Client: How does a binder hold a surface that mixes aromatic rings, charged side chains and a strand's exposed backbone? That is the problem with this site on the putative mRNA interferase YoeB from Treponema.

The target sequence is: MVKIWSDIAWKDYCQLFDKHQQKLIKSTHDLIKNIERNGIDKGKGQPEPLKHELSGYWSRRIDAANRLVYKVEDNKLYIVQCGTHYHQ

The starting 70-residue minibinder is: SYFEIFLSQGKNPSGMLRAVRVMTREEQIKFLEEVIEYAEKNDDFSDEDLDLAKEILELIKKGLLIINFN

Predicted structure:
């Protein structure tokens, strides 16, 4: 599956390395593999559909405070957020 | 060059990841090849960081990873 990272998601991912958050880095990688294996709506991290302007996107928990926000379309995985719990 | 900036900034994974964000695909490939060659020769990266660099390079070469889409 082609993985496509937005600028915001890639910046969030880089910040995990800056802060030496090895558990979060591993969890993020495990979630991405799980999405590729099980599809958008099944698997680890409590997959939840998002609404309104993010309709079609899903969220999975990396941990209590961190979420992976993504969309699967045409066998492509779009990663649009990889960090703290999103407000608004 | 991007590689010289990487060397001057402490040769760390976050620096490598930030640098590829602003590059074209061809620049990303050239940069990552230089990083990997340097890291193998000088034993400067952890095994995990080197594996990450190699994985990113292979995915980009195969067209399976796109960074900075807008």
């Amino acid at each position: 599956m082609v993985k496509i990272w937005s600028d915001i998601a890639w910046k969030d991912y880089c910040q995990l390395f800056d802060k030496h958050q090895q558990k979060l880095i591993k969890s993020t990688h495990d979630l991405i593999k799980n999405i590729e294996r099980n599809g958008i709506d099944k698997g680890k991290g409590q997959p939840e559909p998002l609404k309104h302007e993010l309709s079609g996107y899903w969220s999975r928990r990396i941990d209590a405070a961190n979420r992976l926000v993504y969309k699967v379309e045409d066998n492509k995985l779009y990663i649009v957020q990889c960090g703290t719990h999103y407000h608004q | 060059s991007y590689f010289e900036i990487f060397l001057s900034q402490g040769k760390n994974p976050s620096g490598m990841l930030r640098a590829v964000r602003v590059m074209t695909r061809e620049e990303q490939i050239k940069f990552l090849e230089e990083v990997i060659e340097y890291a193998e020769k000088n034993d400067d990266f952890s095994d995990e960081d080197l594996d990450l660099a190699k994985e990113i390079l292979e995915l980009i070469k195969k067209g399976l990873l796109i960074i900075n889409f807008n």

Consultant: It begins with two kinds of contact. The binder's second helix lies against target W10, Y13, C14, F17 and D18, while its C-terminal strand and flanking loops form backbone hydrogen bonds with target K3 and W5. All structures and effects of replacements here come from computational prediction, not measurement.

Client: R18F with I66L: keep or toss, binding-wise?

Consultant: Toss; predicted binding worsens greatly. Binder R18 normally forms a salt bridge with target D18, and binder I66 rests against target V2 and I4. This candidate cannot be placed reliably on the target, so there are no new contacts to show which replacement is responsible.

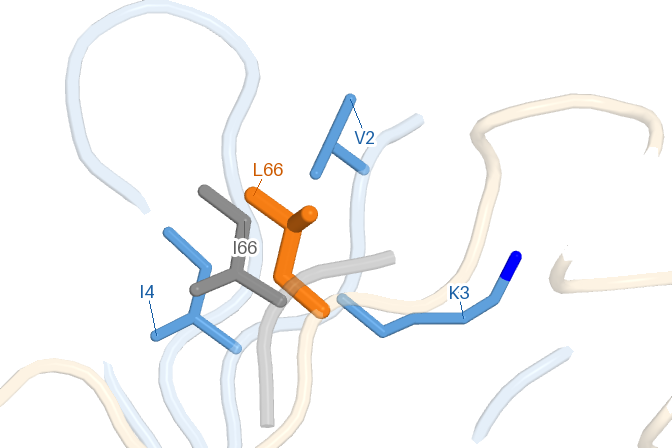
Binder I66L is shown near target V2, K3 and I4, with the old side chain gray, the new one orange and target residues blue. Dashes in these pictures mark polar contacts in a single prediction; some don't hold up in repeat predictions, and the text doesn't count them.

Client: Is R21I with L65E tolerated without loss of affinity?

Consultant: No, predicted affinity is lost. Binder position 21 lets go of target W10, and position 65 trades packing against target K3 for backbone bonds to K3 and W5. The binder shifts, gaining a salt bridge to target K26 but losing contacts with Y13 and F17, apparently a poor exchange.

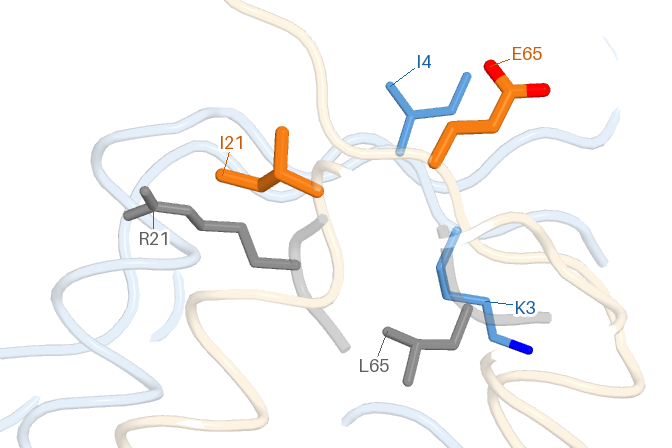
L65E and R21I are shown with target K3 and I4, the old binder laid onto the new pose.

Client: Gain, loss or no change from P13F?

Consultant: A predicted gain, and this becomes the running best. Both side chains touch target F17, but phenylalanine plausibly offers that ring more nonpolar surface. Binder S14 also reaches target F17 and binder L52 reaches target H29, though binder L17 loses target Y13.

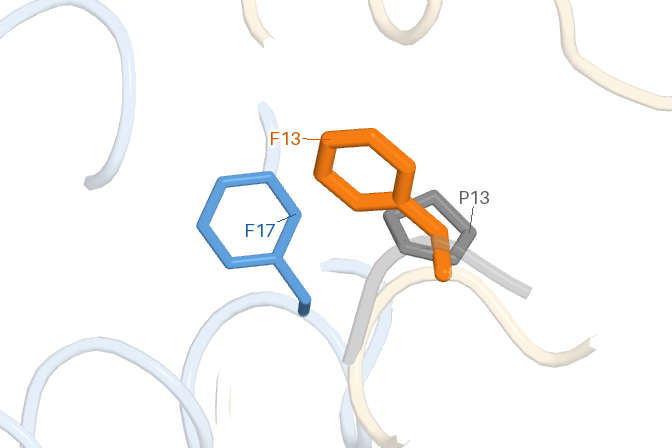
Binder P13F is shown beside target F17.

Client: Tell me whether the L17K variant gains or loses affinity for the target.

Consultant: It loses a great deal of predicted affinity. The leucine sits against target W10 and F17, whereas the lysine candidate has no dependable bound arrangement. Burying a charge among those rings is probably too costly.

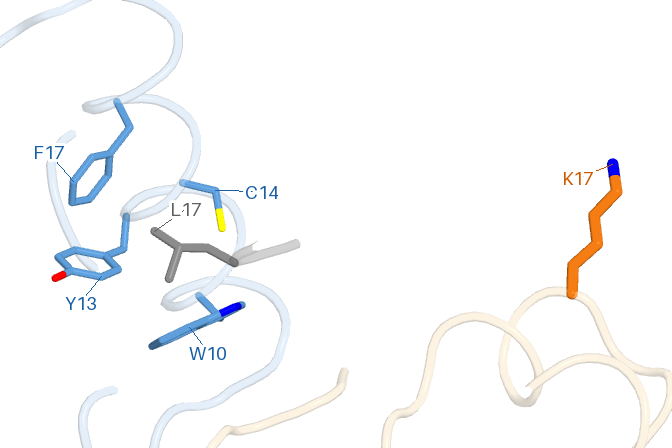
L17K is laid onto the earlier design's pose, beside target W10, Y13, C14 and F17.

Client: L17V with L64K: keep or toss?

Consultant: Toss; modelled binding is far weaker. Valine keeps the backbone bond to target W10 and touches C14, but no longer packs against the W10 and F17 rings. Binder position 64 retains its backbone bond to target K3. Valine's shorter reach is the likelier cause, though it is not isolated.

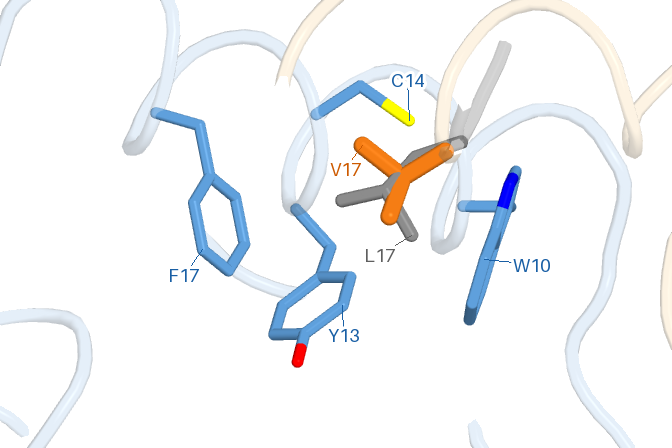
Binder L17V is shown with target W10, Y13, C14 and F17.

Client: Is D49N with L52I tolerated?

Consultant: Yes, and predicted affinity even improves, so both join the running best. Binder D49 only grazes target F17, while asparagine settles against it and hydrogen bonds to target Q22. Binder I52 keeps leucine's contacts with target F17 and H29, and binder L17 adds target Y13 and C14. The fit seems closer, but neither replacement can take sole credit.

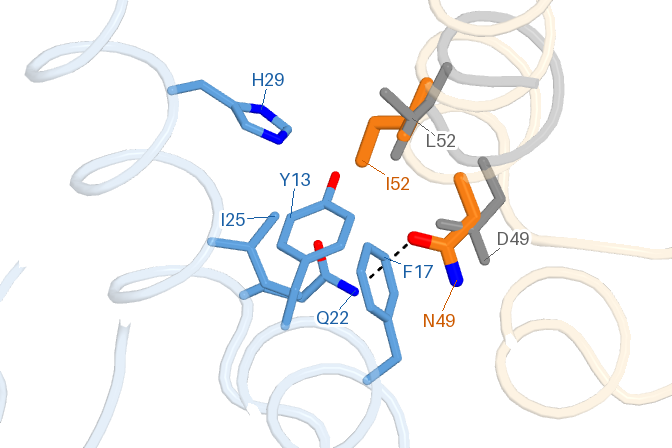
L52I and D49N are shown with target Y13, F17, Q22, I25 and H29.

Client: Gain, loss or no change from R21E with I52L?

Consultant: Essentially no predicted change, so the running best stands. Binder position 21 still touches target W10, but its salt bridge to target D7 becomes a pairing of like charges. Position 52 keeps its partners, while binder N49 loses target F17 and Q22. A new backbone bond from binder F69 to target W5 may compensate, but the contacts do not fully explain the tie.

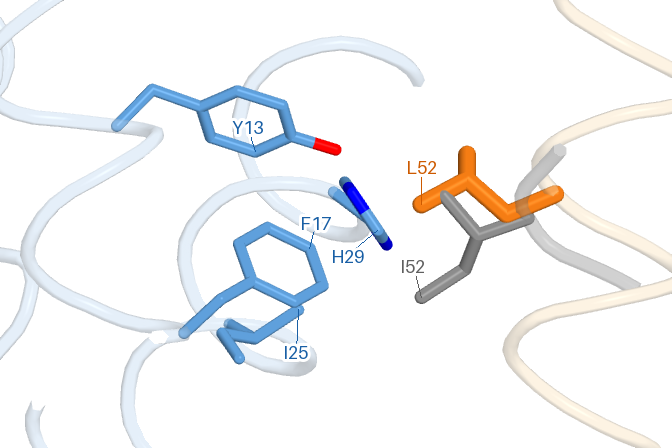
Binder I52L is shown with target Y13, F17, I25 and H29.

Client: Tell me whether L17F with L59F gains or loses affinity.

Consultant: It loses heavily in the prediction. Phenylalanine at binder position 17 keeps target W10 and F17 but gives up Y13 and C14. Position 59 goes from brushing target K3 to contacting K3, H29, I32 and K33. More contact need not mean better fit, and either added ring could be at fault.

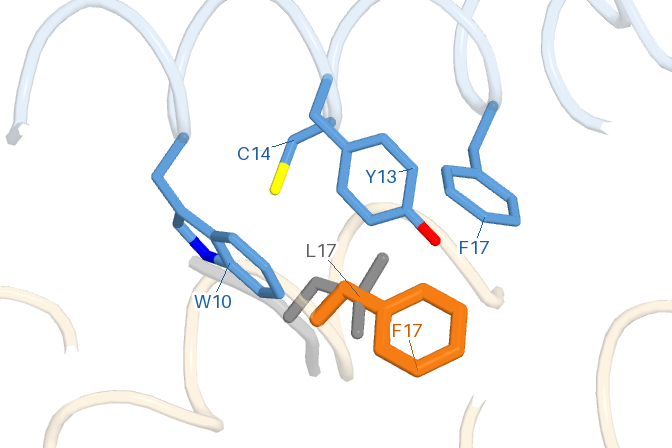
Binder L17F is shown with target W10, Y13, C14 and F17.

Client: N12S with R21M: keep or toss?

Consultant: Keep; predicted binding improves, and both enter the running best. Methionine gives up the salt bridge to target D7 but lies along D7, W10 and K11, and binder V20 regains target W10. A flexible nonpolar chain may suit that ring and the lysine's hydrocarbon stem. Binder position 12 has no lasting target contact either way, though it could act indirectly.

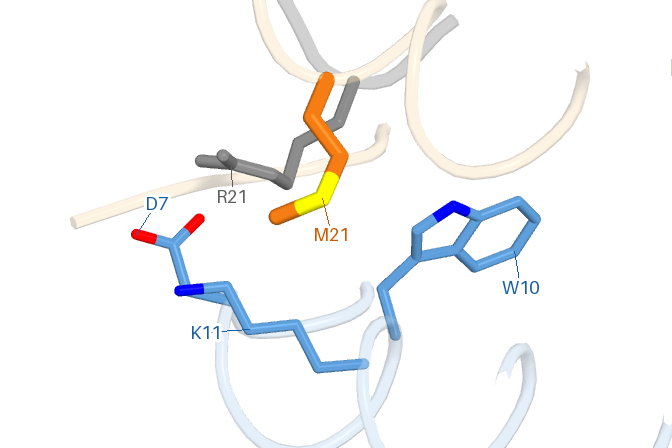
Binder R21M is shown with target D7, W10 and K11.

Client: Is R18D with I67M tolerated without loss of affinity?

Consultant: No, computed affinity falls sharply. Aspartate loses the salt bridge to target D18 and scarcely reaches C14, while binder position 67 still meets target W10. An acid facing an acid is a plausible cause, but the methionine may contribute.

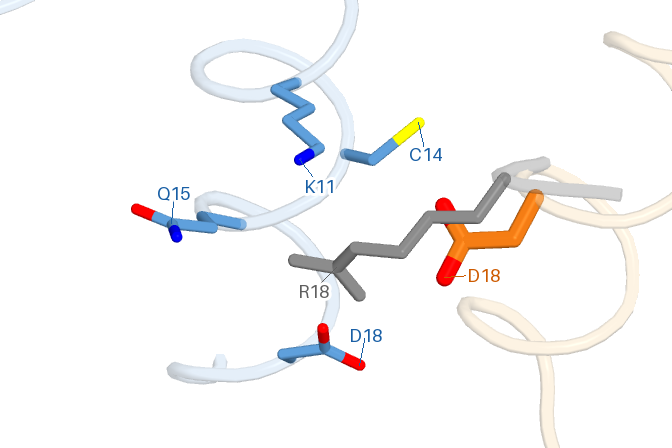
Binder R18D is shown with target K11, C14, Q15 and D18.

Client: Gain, loss or no change from V20W with I66M?

Consultant: A large predicted loss. Binder position 20 still touches target W10, so tryptophan adds bulk without finding new partners. Methionine keeps the backbone bonds to target K3 and W5 but loses side-chain contact with V2 and I4. Crowding, looser strand packing or both may be responsible.

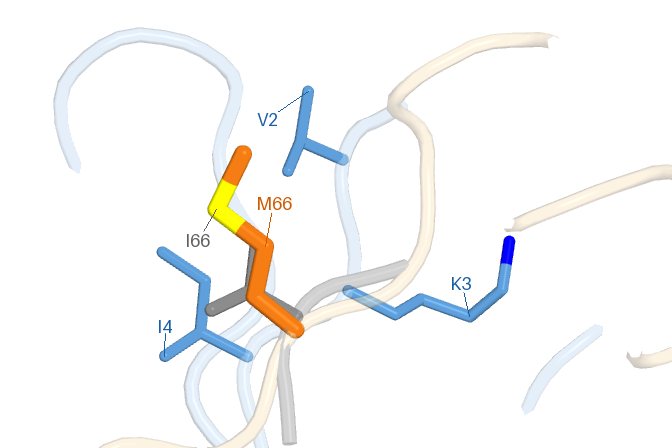
Binder I66M is shown with target V2, K3 and I4.

Client: Tell me whether S14K with I67M gains or loses affinity.

Consultant: It is predicted to lose a lot. Where serine hydrogen bonds to target D18, lysine forms a salt bridge and also engages C14 and Q15. However, binder R18 loses its own bridge to that aspartate and sits near the positive target K11, suggesting that the binder's two cations compete. Binder M67 retains target W10 but remains a suspect.

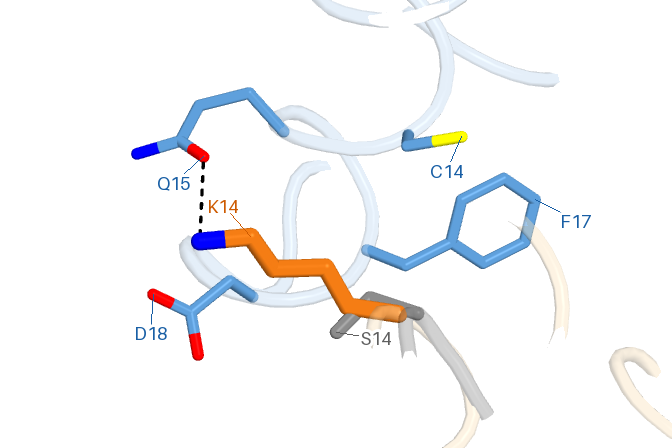
Binder S14K is shown with target C14, Q15, F17 and D18.

Client: L64F: keep or toss?

Consultant: Toss; expected binding worsens. Both residues make the same backbone bond to target K3, so the contacts do not explain the drop.

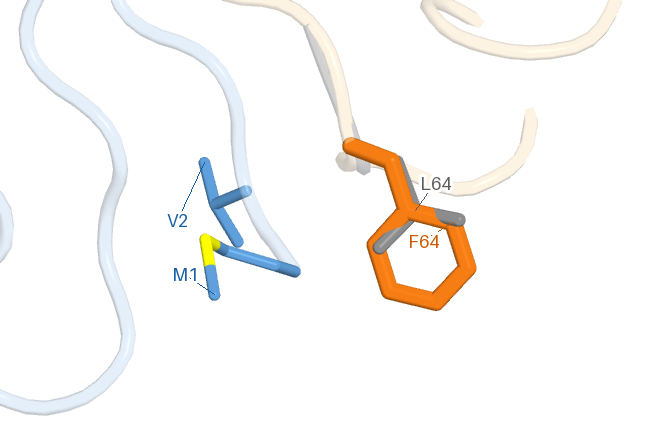
Binder L64F is shown with target M1 and V2.

Client: Is N49M with I66E tolerated?

Consultant: Yes, with predicted affinity about unchanged, though neither is carried forward. Methionine stays against target F17 without the hydrogen bond to Q22. Glutamate loses target V2 but keeps I4 and the backbone bonds to K3 and W5. Backbone pairing may matter more here than the side chain does.

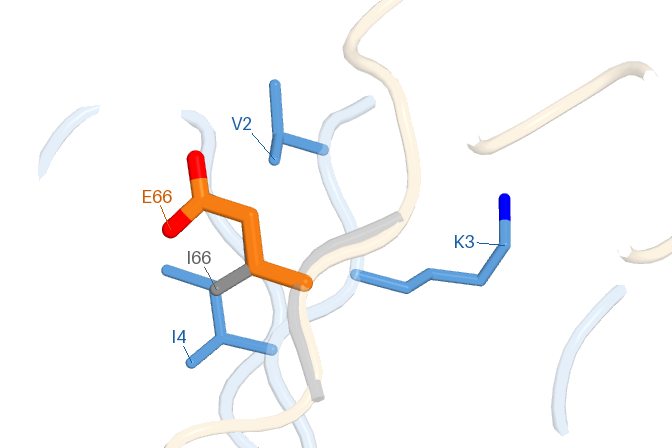
Binder I66E is shown with target V2, K3 and I4.

Client: Gain, loss or no change from L17H with R18K?

Consultant: A steep loss in modelled affinity. The more polar histidine keeps target W10 and C14 but loses Y13 and F17. Lysine preserves arginine's charge, yet only skims target W10, C14 and D18, with no salt bridge. Either disruption could account for the result.

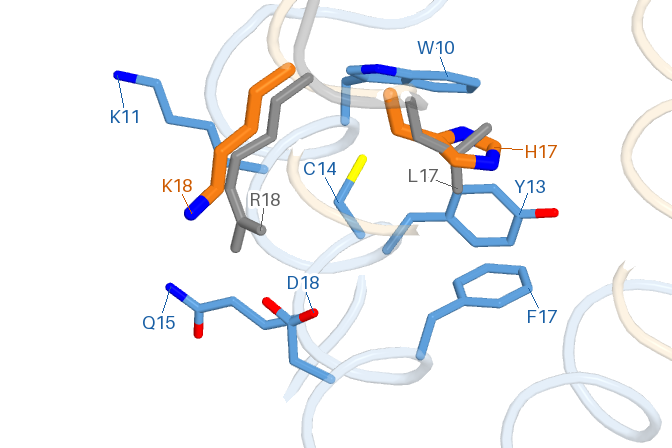
L17H and R18K are shown with target W10, Y13, C14, F17 and D18.

Client: Tell me whether V20F with L65D gains or loses affinity.

Consultant: It loses much of its predicted affinity. Binder position 20 still meets target W10, while aspartate swaps leucine's packing against target K3 for backbone bonds to K3 and W5. The binder's fourth helix gains contacts, but its L17 loses target Y13 and C14. The resemblance to the L65E candidate suggests that an acid here reseats the binder, though both come with a second replacement.

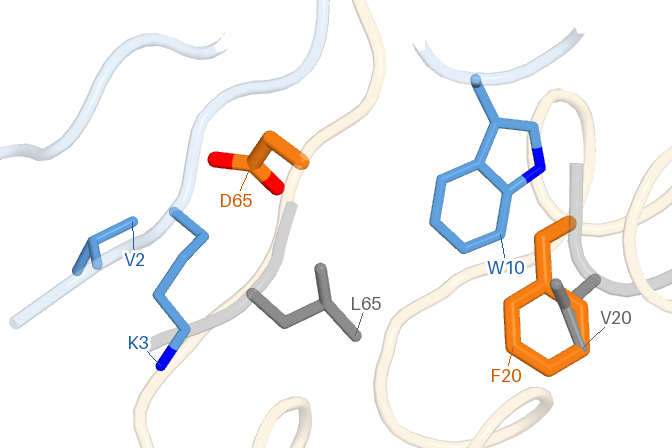
L65D and V20F are shown with target V2, K3 and W10, the old binder laid onto the new pose.

Client: F13L with R18Y: keep or toss?

Consultant: Toss; predicted binding weakens. Leucine still touches target F17, and tyrosine lies against target K11 and C14, replacing the salt bridge to D18 with a hydrogen bond. Binder N49 also loses its contacts. The smaller side chain at 13 or the missing charge at 18 could be the cause.

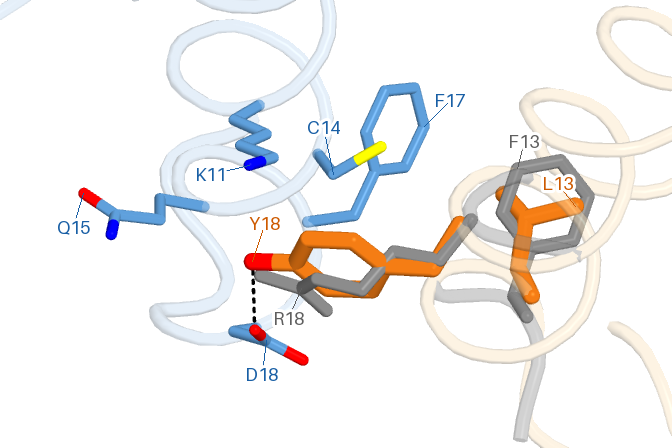
R18Y and F13L are shown with target K11, C14, Q15, F17 and D18.

Client: Is I66M with N68L tolerated without loss of affinity?

Consultant: Yes, computed affinity is about the same, and the running best stays. Methionine again loses target V2 and I4 while keeping its backbone bonds. Binder L68 keeps the backbone bond to target W5, adds one to D7 and covers I4, perhaps compensating. This hints that V20W drives the earlier loss alongside I66M, without proving it.

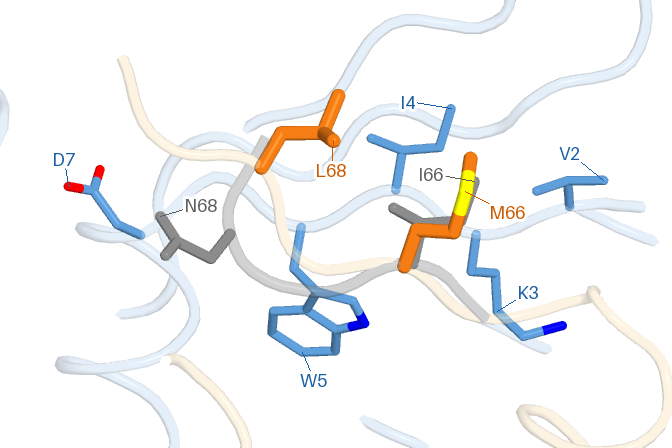
I66M and N68L are shown with target V2, K3, I4, W5 and D7.

Client: Which candidate ranks highest overall?

Consultant: The one carrying N12S, P13F, R21M, D49N and L52I. It is predicted to bind far better than the start, with a confidently modelled interface.

Its sequence is: SYFEIFLSQGKSFSGMLRAVMVMTREEQIKFLEEVIEYAEKNDDFSDENLDIAKEILELIKKGLLIINFN

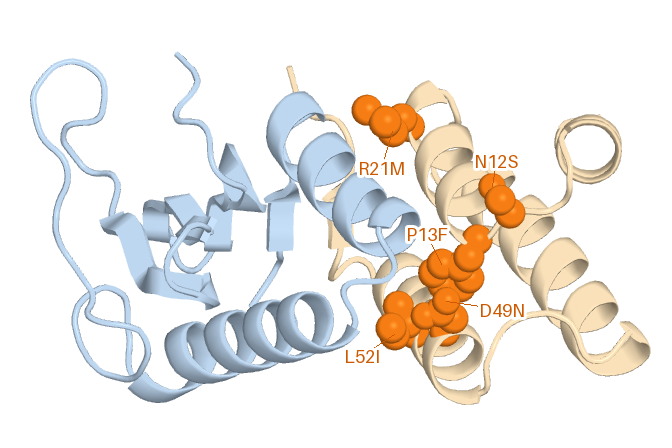
The whole final complex is shown with the target pale blue, the binder pale orange and side chains that differ from the start as orange spheres.

Client: So what does this target want from a binder?

Consultant: The predictions favor closely fitted nonpolar side chains over its aromatic helix face. Binder L17 is central, spanning target W10, Y13, C14 and F17. Around it, binder F13 and I52 meet target F17, and binder V20 and M21 meet target W10. Only F13 has a benefit shown in isolation, and positions 21, 49 and 52 appear to allow some variety. Target D18 is best served by binder R18 with the small, neutral S14 nearby.

Along the strand, they favor backbone pairing from binder positions 64 to 69 with target K3 and W5, with leucine at 64 and 65, isoleucine at 67 and more freedom at 66 and 68. They disfavor lysine at 17 and phenylalanine at 64. Paired replacements also argue, less certainly, against a shorter or ring-bearing residue at 17, giving up arginine at 18, a competing cation at 14, large aromatics at 20, acids at 65 and methionine at 67.